Side-chain swaps in a minibinder against a protein adenylyltransferase

The starting design is a 64-residue minibinder of three helices, which lays mainly its second and third helices against a protein adenylyltransferase. All structures and binding outcomes here are computed predictions, and none comes from an experiment.

Target sequence: MELEEIINILKQVNNEVKQRYKAKVKGIFGSYVRGEEHAGSDIDVLVEFEKGANLLHFVGLSLFLEEKIGIKVDVVPFDTIRKEIKEQVFKEAVYL

Starting binder sequence: MMSDEEFRKYGLEVIEMVAESLESSGKMSKKEAEYLKRKLKRLLEKFKFDEKFIERLLEWAKNQ

Predicted starting complex, target first:
């Protein structure tokens, strides 16, 4: 599956993501964006969670995105990224 | 300052505690709790030193 197809799927589901999981997909980053992915690689997805979100929302969102994309997904909360790597991640990210 | 190894051990303990709590309280199935642990451990390993991530996990665990 090409990167552009993944982005389009994420755009299409973001309204449902907000309604069901108190979240918004911001973009993707990591090996899939750098073209360094291999068989079995997870796709790194930047997510912003709303106030009141919990671990049930995190698990539900992770499973939902994996089902829609057909690739393993690592959901990374947008505000938890370390200061030391934050600029690098945000610079390389492909935003929706 | 906590070493990377000490932080990693702490993070692993928090992940186990949170997942066990959710399973034992009936909020997650065993299967979901195992999935959660795998995903959180992957994130911990990818983000070698991420106190904000652990703080978020603990905050989410307290959220009823």
């Amino acid at each position: 599956m090409e990167l552009e197809e993944i982005i389009n799927i994420l755009k299409q589901v973001n309204n449902e993501v907000k309604q069901r999981y108190k979240a918004k997909v911001k973009g993707i980053f990591g090996s899939y964006v750098r073209g360094e992915e291999h068989a079995g690689s997870d796709i790194d997805v930047l997510v912003e969670f709303e106030k009141g979100a919990n671990l049930l929302h995190f698990v539900g969102l992770s499973l939902f995105l994996e089902e829609k994309i057909g690739i393993k997904v690592d959901v990374v909360p947008f505000d938890t990224i370390r200061k030391e790597i934050k600029e690098q991640v945000f610079k390389e990210a492909v935003y929706l | 300052m906590m070493s990377d190894e000490e932080f990693r051990k702490y993070g692993l303990e928090v992940i186990e505690m949170v997942a066990e709590s959710l399973e034992s309280s009936g909020k997650m199935s065993k299967k979901e709790a195992e999935y959660l642990k795998r995903k959180l451990k992957r994130l911990l390993e990818k983000f070698k030193f991420d106190e904000k991530f652990i703080e978020r996990l603990l905050e989410w665990a307290k959220n009823q």

The binder's Val18, Leu22, Met28, Tyr35, Leu36, Leu40, Leu43 and Trp60 gather around a greasy target helix bearing Leu55, Phe58 and Val59. Alongside, its Lys39, Arg42 and Lys46 form salt bridges with an acidic patch made of target Asp42, Asp44, Glu66 and Asp74. In the loop after helix 2, binder Phe47 rests on target Phe29, Val76 and Ile85. Each variant is compared with the baseline, meaning the best design so far.

My guess from the prediction is that Leu43Tyr, in helix 2, weakens binding. The leucine lies against target Phe58, whereas the tyrosine hydrogen-bonds to target Thr80. Binder Leu57 gains contact with target Leu55, but binder Asn63 loses its hydrogen bond to the backbone of target Ala53. The new polar contact may be poor payment for uncovering an aromatic ring. Leu43 stays.

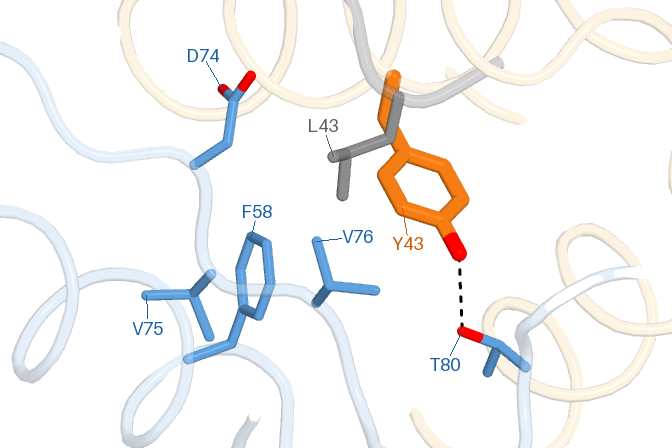
Leu43Tyr near target Phe58 and Thr80, with the old side chain gray, the new one orange and target residues blue. Throughout, dashed lines are the polar contacts of just the one model drawn; a bond that most other predictions lack is treated as absent in the text.

Should the binder carry Lys52His, its predicted affinity holds about steady. This helix 3 lysine only grazes target Asp79 and Thr80, and the histidine grazes Asp79 alone, so there seems little to lose. The swap is not kept.

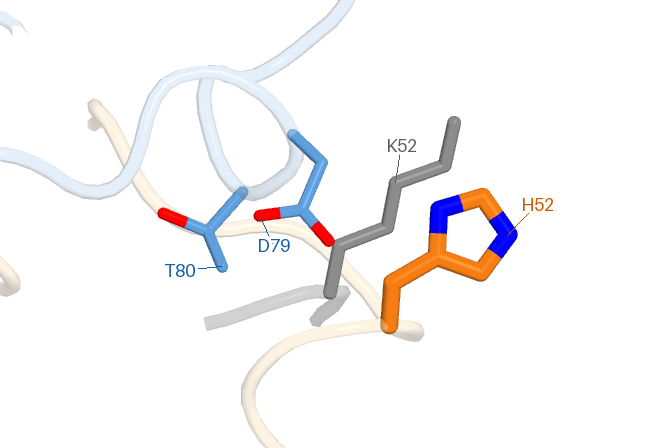
Lys52His beside target Asp79 and Thr80.

Leu57Arg, also in helix 3, is predicted to be very detrimental relative to the baseline. Both side chains merely brush target Leu55, but contacts disappear elsewhere: binder Arg42 and Arg56 stop packing against target Asp42 and Thr80, respectively, and binder Asn63 loses its bond to target Ala53. A charge beside a hydrophobic surface may unsettle how the helices sit. Leu57 stays.

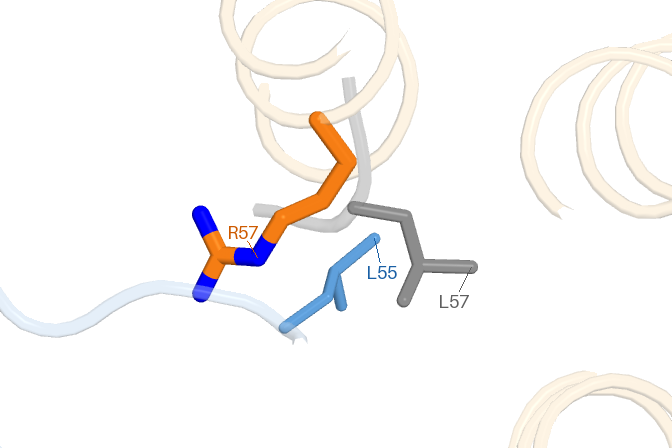
Leu57Arg beside target Leu55.

My expectation is that Val18Ala, in helix 1, leaves binding essentially unchanged. The valine touches target Leu55, which the shorter alanine hardly reaches, and binder Met28 also loses contact with it. Other binder residues still cover that leucine, which may explain the tolerance. The baseline keeps Val18.

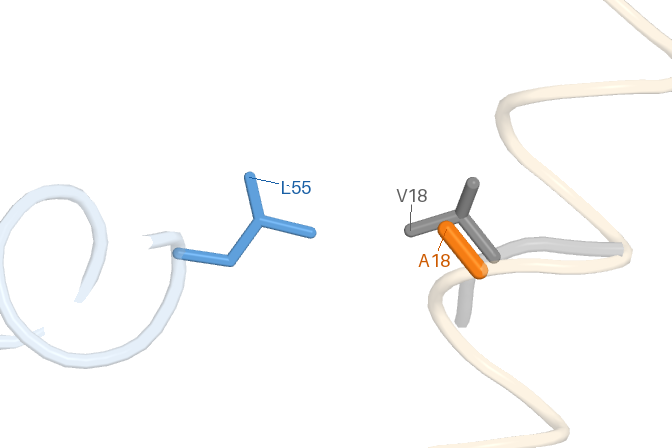
Val18Ala beside target Leu55.

With Arg42His in helix 2, the binder's computed affinity stays level. The arginine lies against target Asp42 and forms salt bridges with it and Asp74, while the histidine offers a hydrogen bond to Asp74. These particular bridges appear dispensable, perhaps because binder Lys39 and Lys46 engage the same patch. Arg42 remains.

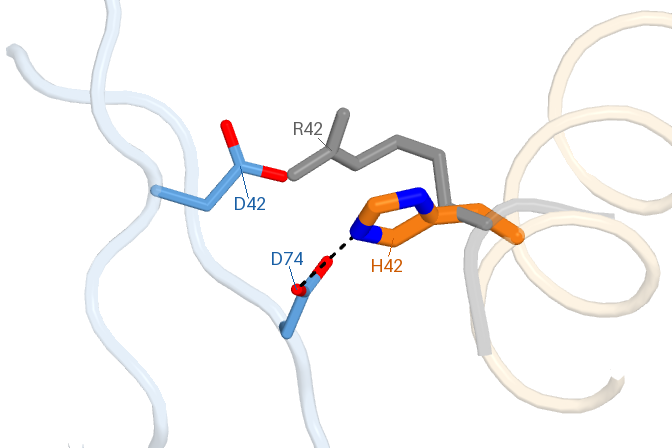
Arg42His with target Asp42 and Asp74.

Leu36Phe with Arg42Lys, both in helix 2, is predicted to harm binding greatly. Leu36 fits among target Leu55, Phe58 and Val59, and the phenylalanine loses Phe58. Lys42 preserves the arginine's salt bridges but not its packing against target Asp42. A rigid ring fitting poorly is plausible, especially since position 42 tolerates histidine, but neither swap is tested alone. Both are dropped.

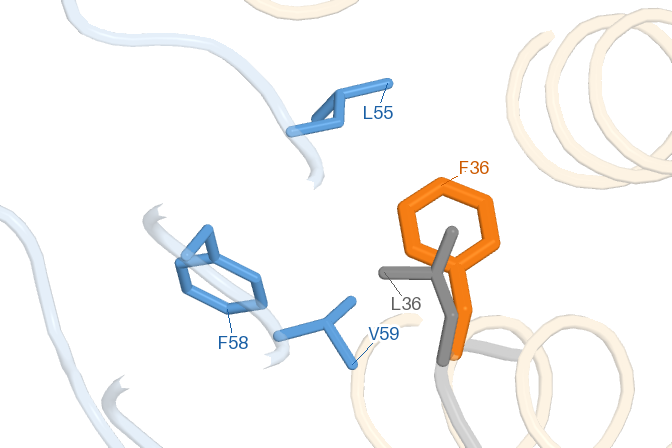
Leu36Phe among target Leu55, Phe58 and Val59.

I expect Tyr35Phe, in helix 2, to leave binding much as it is. Either ring lies across target Val59, Ser62, Leu63 and Glu66, and removing the hydroxyl costs only the hydrogen bond to Glu66. This suggests that the ring does most of the work. The baseline keeps tyrosine.

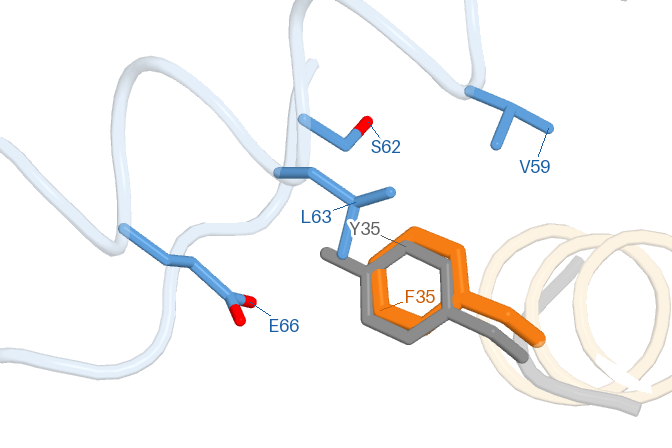
Tyr35Phe with target Val59, Ser62, Leu63 and Glu66.

Should the binder carry Gln64Asn at its C-terminus, its modelled affinity is about the same. The glutamine skims target Asn54, while the asparagine hydrogen-bonds to the backbone of target Leu55. Chain ends tend to be mobile and exposed to water, so a bond there may be worth little. Gln64 stays.

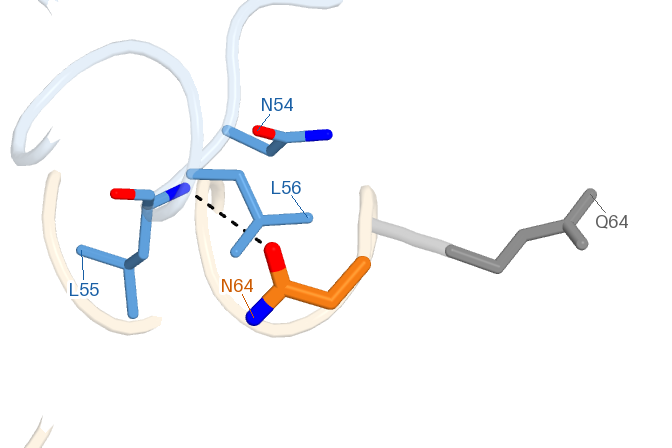
Gln64Asn near target Asn54, Leu55 and Leu56.

Phe49Trp with Arg56Asp is predicted to be detrimental relative to the baseline. In the binder's loop, position 49 trades a glancing contact with target Arg82 for one with Thr80. In helix 3, position 56 loses its salt bridge to target Asp79 and its packing against Thr80. Binder Leu43 and Leu57 gain contacts with target Val76 and Leu55, respectively. An acid near Asp79 could be repelled, though this pair alone cannot assign the blame. Neither swap is kept.

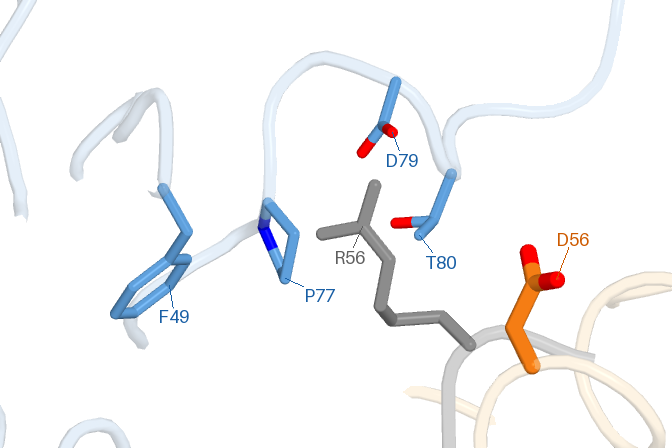
Arg56Asp near target Pro77, Asp79 and Thr80.

My reading of the prediction is that Phe49Trp alone leaves binding about unchanged. Both rings scarcely reach target Arg82, and binder Leu43 again picks up target Val76. This points to Arg56Asp, with its reversed charge, as the likely cause of the preceding loss. The starting design is still the baseline.

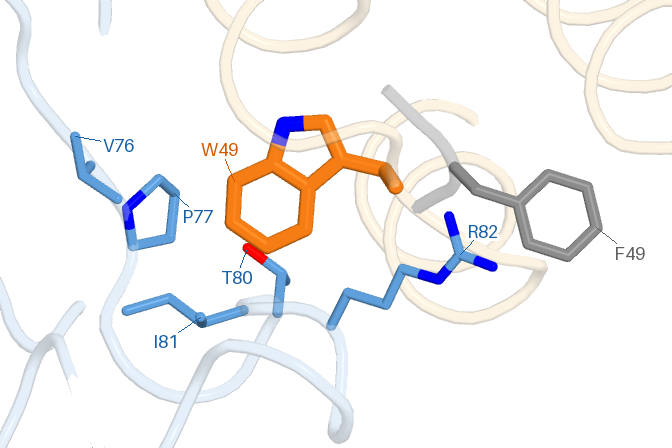
Phe49Trp near target Val76, Thr80 and Arg82.

Should the binder carry Lys48Leu, its predicted affinity rises. The lysine, in the loop after helix 2, only brushes target Arg82, whereas the leucine settles onto target Phe29 and Val76. Binder Phe47 leaves those residues and Ile85 for Arg82, binder Asp50 gains a backbone-to-backbone hydrogen bond with target Thr80, and binder Arg42 now leans on target Asp74. Leucine probably suits this hydrophobic patch and lets the loop reseat, while removing a positive charge near Arg82. This variant becomes the baseline.

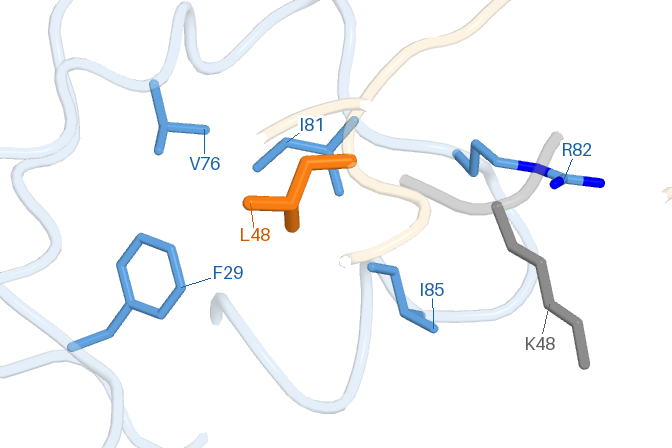
Lys48Leu with target Phe29, Val76 and Arg82, the old binder laid onto the new pose.

Lys39Thr, in helix 2, is predicted to be severely detrimental against this new baseline. The lysine forms salt bridges with target Asp42, Glu66 and Asp74, hydrogen-bonds to the backbone of Val73 and rests on Phe58. Threonine retains only the Phe58 contact, apparently lacking both the reach and the charge that the acids call for. Lys39 stays.

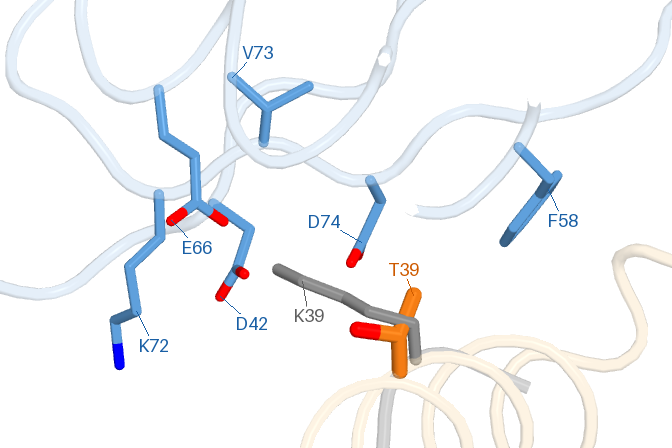
Lys39Thr with target Asp42, Phe58, Glu66, Val73 and Asp74.

My expectation is that Leu36Gly with Lys46Phe weakens binding. Glycine gives up the leucine's close fit against target Leu55, Phe58 and Val59, and may loosen helix 2. Further along that helix, phenylalanine loses the salt bridges to target Asp44 and Asp74 and finds no lasting partner. Among other shifts, binder Leu48 leaves target Phe29, while binder Phe49 gains target Val76 and Ile81. Either swap could explain the decline, and both are dropped.

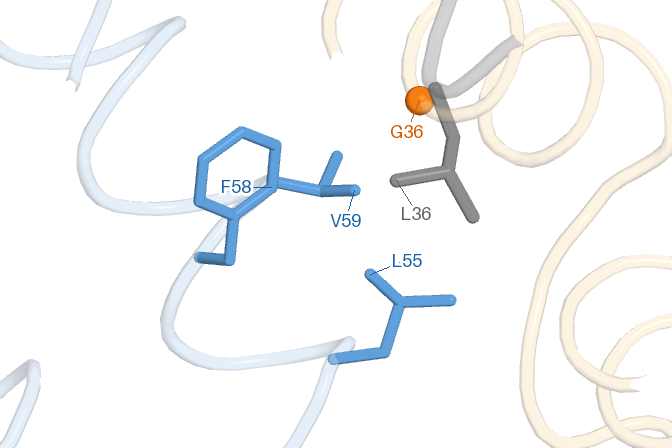
Leu36Gly with target Leu55, Phe58 and Val59.

With Trp60Met in helix 3, computed affinity goes up. In the baseline, the tryptophan lies against target Ala53, Asn54 and Leu55. Methionine keeps these and also reaches the target's Phe49, perhaps because a flexible chain fits where a broad ring cannot. Binder Arg56 gains a hydrogen bond to that phenylalanine's backbone and contact with target Thr80. There are apparent costs too: binder Leu48 loses target Val76, among other lost packing, and binder Lys52 approaches the like-charged target Lys86. Met60 joins Leu48 in the baseline.

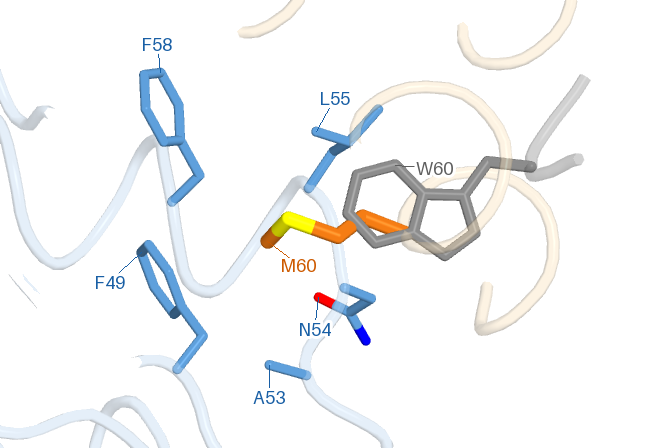
Trp60Met with target Phe49, Ala53, Asn54 and Leu55, the old binder laid onto the new pose.

Ser25Lys is likely neutral for predicted binding. Neither side chain at this helix 1 position makes lasting contact with the target, so the added charge presumably has nothing to act on. Ser25 stays.

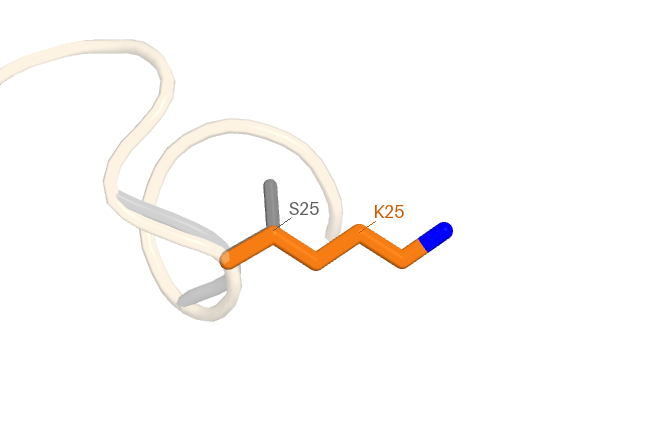
Ser25Lys, with no target residue close enough to draw.

My guess from the modelling is that Phe47Gly with Phe49Val strengthens binding. By now the binder's Phe47 only skims target Arg82 and Ile85, as does the glycine. At binder position 49, valine keeps the contact with target Thr80 and gives up Val76. Binder Asp50 regains its backbone bond with Thr80, and binder Tyr35 bonds to target Ser62, though binder Lys39 loses target Phe58 and binder Arg56 loses its backbone partner. A less bulky, more flexible loop may sit better, but the two swaps cannot be credited separately. Both enter the baseline.

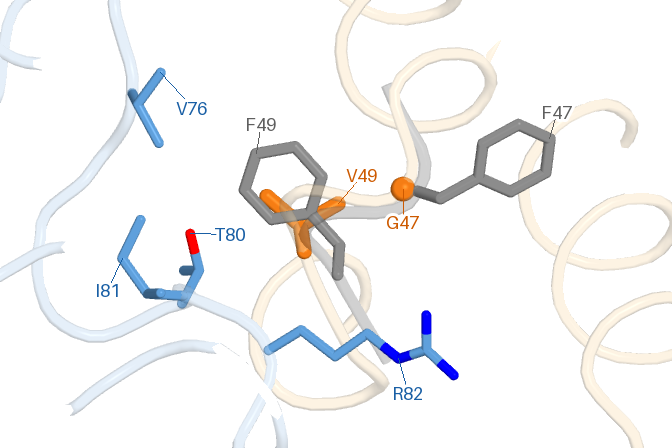
Phe47Gly and Phe49Val near target Val76, Thr80, Ile81 and Arg82.

Should that loop then carry Val49Gln, predicted affinity falls. The glutamine still touches target Thr80 and even adds a hydrogen bond to it, so the local contacts do not explain the loss. Farther away, binder Tyr35 loses its bond to target Ser62 and its packing against Glu66, while binder Lys39 recovers target Phe58, which may reflect a shifted pose. Val49 stays.

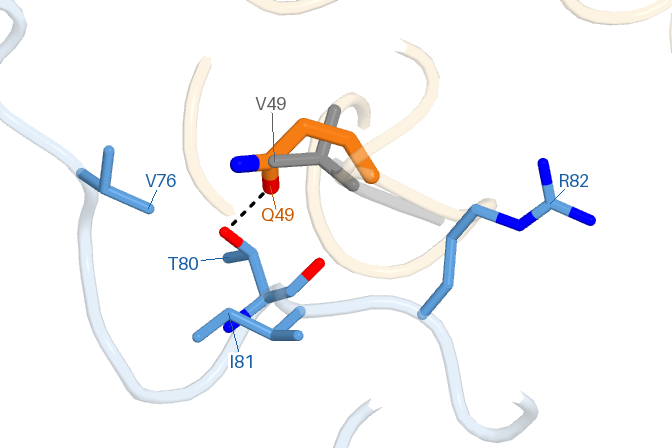
Val49Gln near target Val76, Thr80, Ile81 and Arg82.

Lys52Ser, in helix 3, is expected to be neutral relative to the baseline. Serine removes the positive charge near target Lys86 and hydrogen-bonds to the backbone of target Asp79, while binder Tyr35 loses its packing against target Glu66. These effects may be small or may cancel. Lys52 remains.

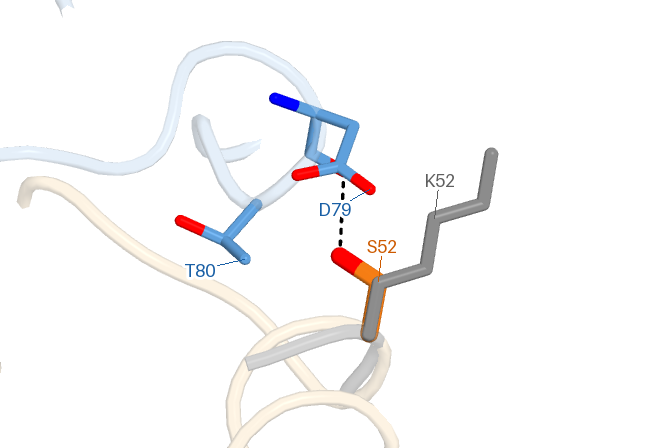
Lys52Ser beside target Asp79 and Thr80.

The best design overall carries Phe47Gly, Lys48Leu, Phe49Val and Trp60Met. It is predicted to bind far better than the starting design, and its interface is modelled with confidence.

Final binder sequence: MMSDEEFRKYGLEVIEMVAESLESSGKMSKKEAEYLKRKLKRLLEKGLVDEKFIERLLEMAKNQ

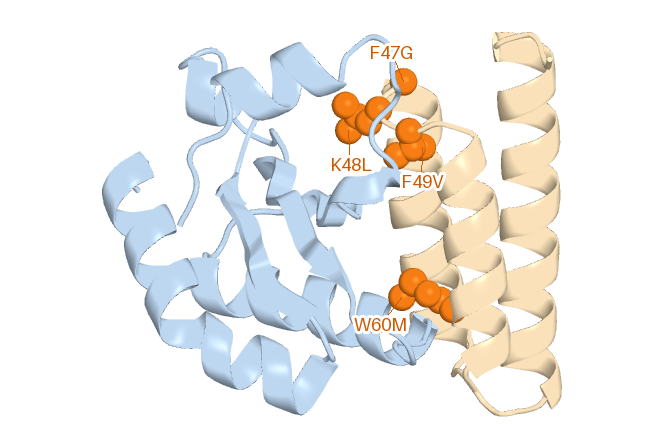
The final complex, with the target pale blue, the binder pale orange and side chains that differ from the start as orange spheres.

The predictions favor a binder that covers target Leu55, Phe58 and Val59 with well-fitted hydrophobic side chains: leucines at binder positions 36, 40 and 57, an aromatic ring at 35, and methionine over tryptophan at 60. They favor a long, positive side chain at 39 reaching into the target's acidic patch, and probably arginine at 56 opposite target Asp79. Binder Arg42 and Lys46 also meet the acids, although Arg42 is replaceable by histidine. In the binder's loop, they favor leucine at 48 against target Phe29, with glycine at 47 and valine at 49 as a pair, and backbone hydrogen bonds to target Thr80 and Arg82.

The predictions argue against a short, uncharged residue at binder position 39, arginine at 57, tyrosine at 43, glutamine at 49 and probably an acid at 56. Phenylalanine and glycine at 36 are suspect, though each appears only alongside another swap. An added side-chain hydrogen bond is not enough to improve predicted binding at 43, 49, 52 or 64. The gains here accompany changes in hydrophobic fit and loop seating, with the salt bridges of helix 2 left in place.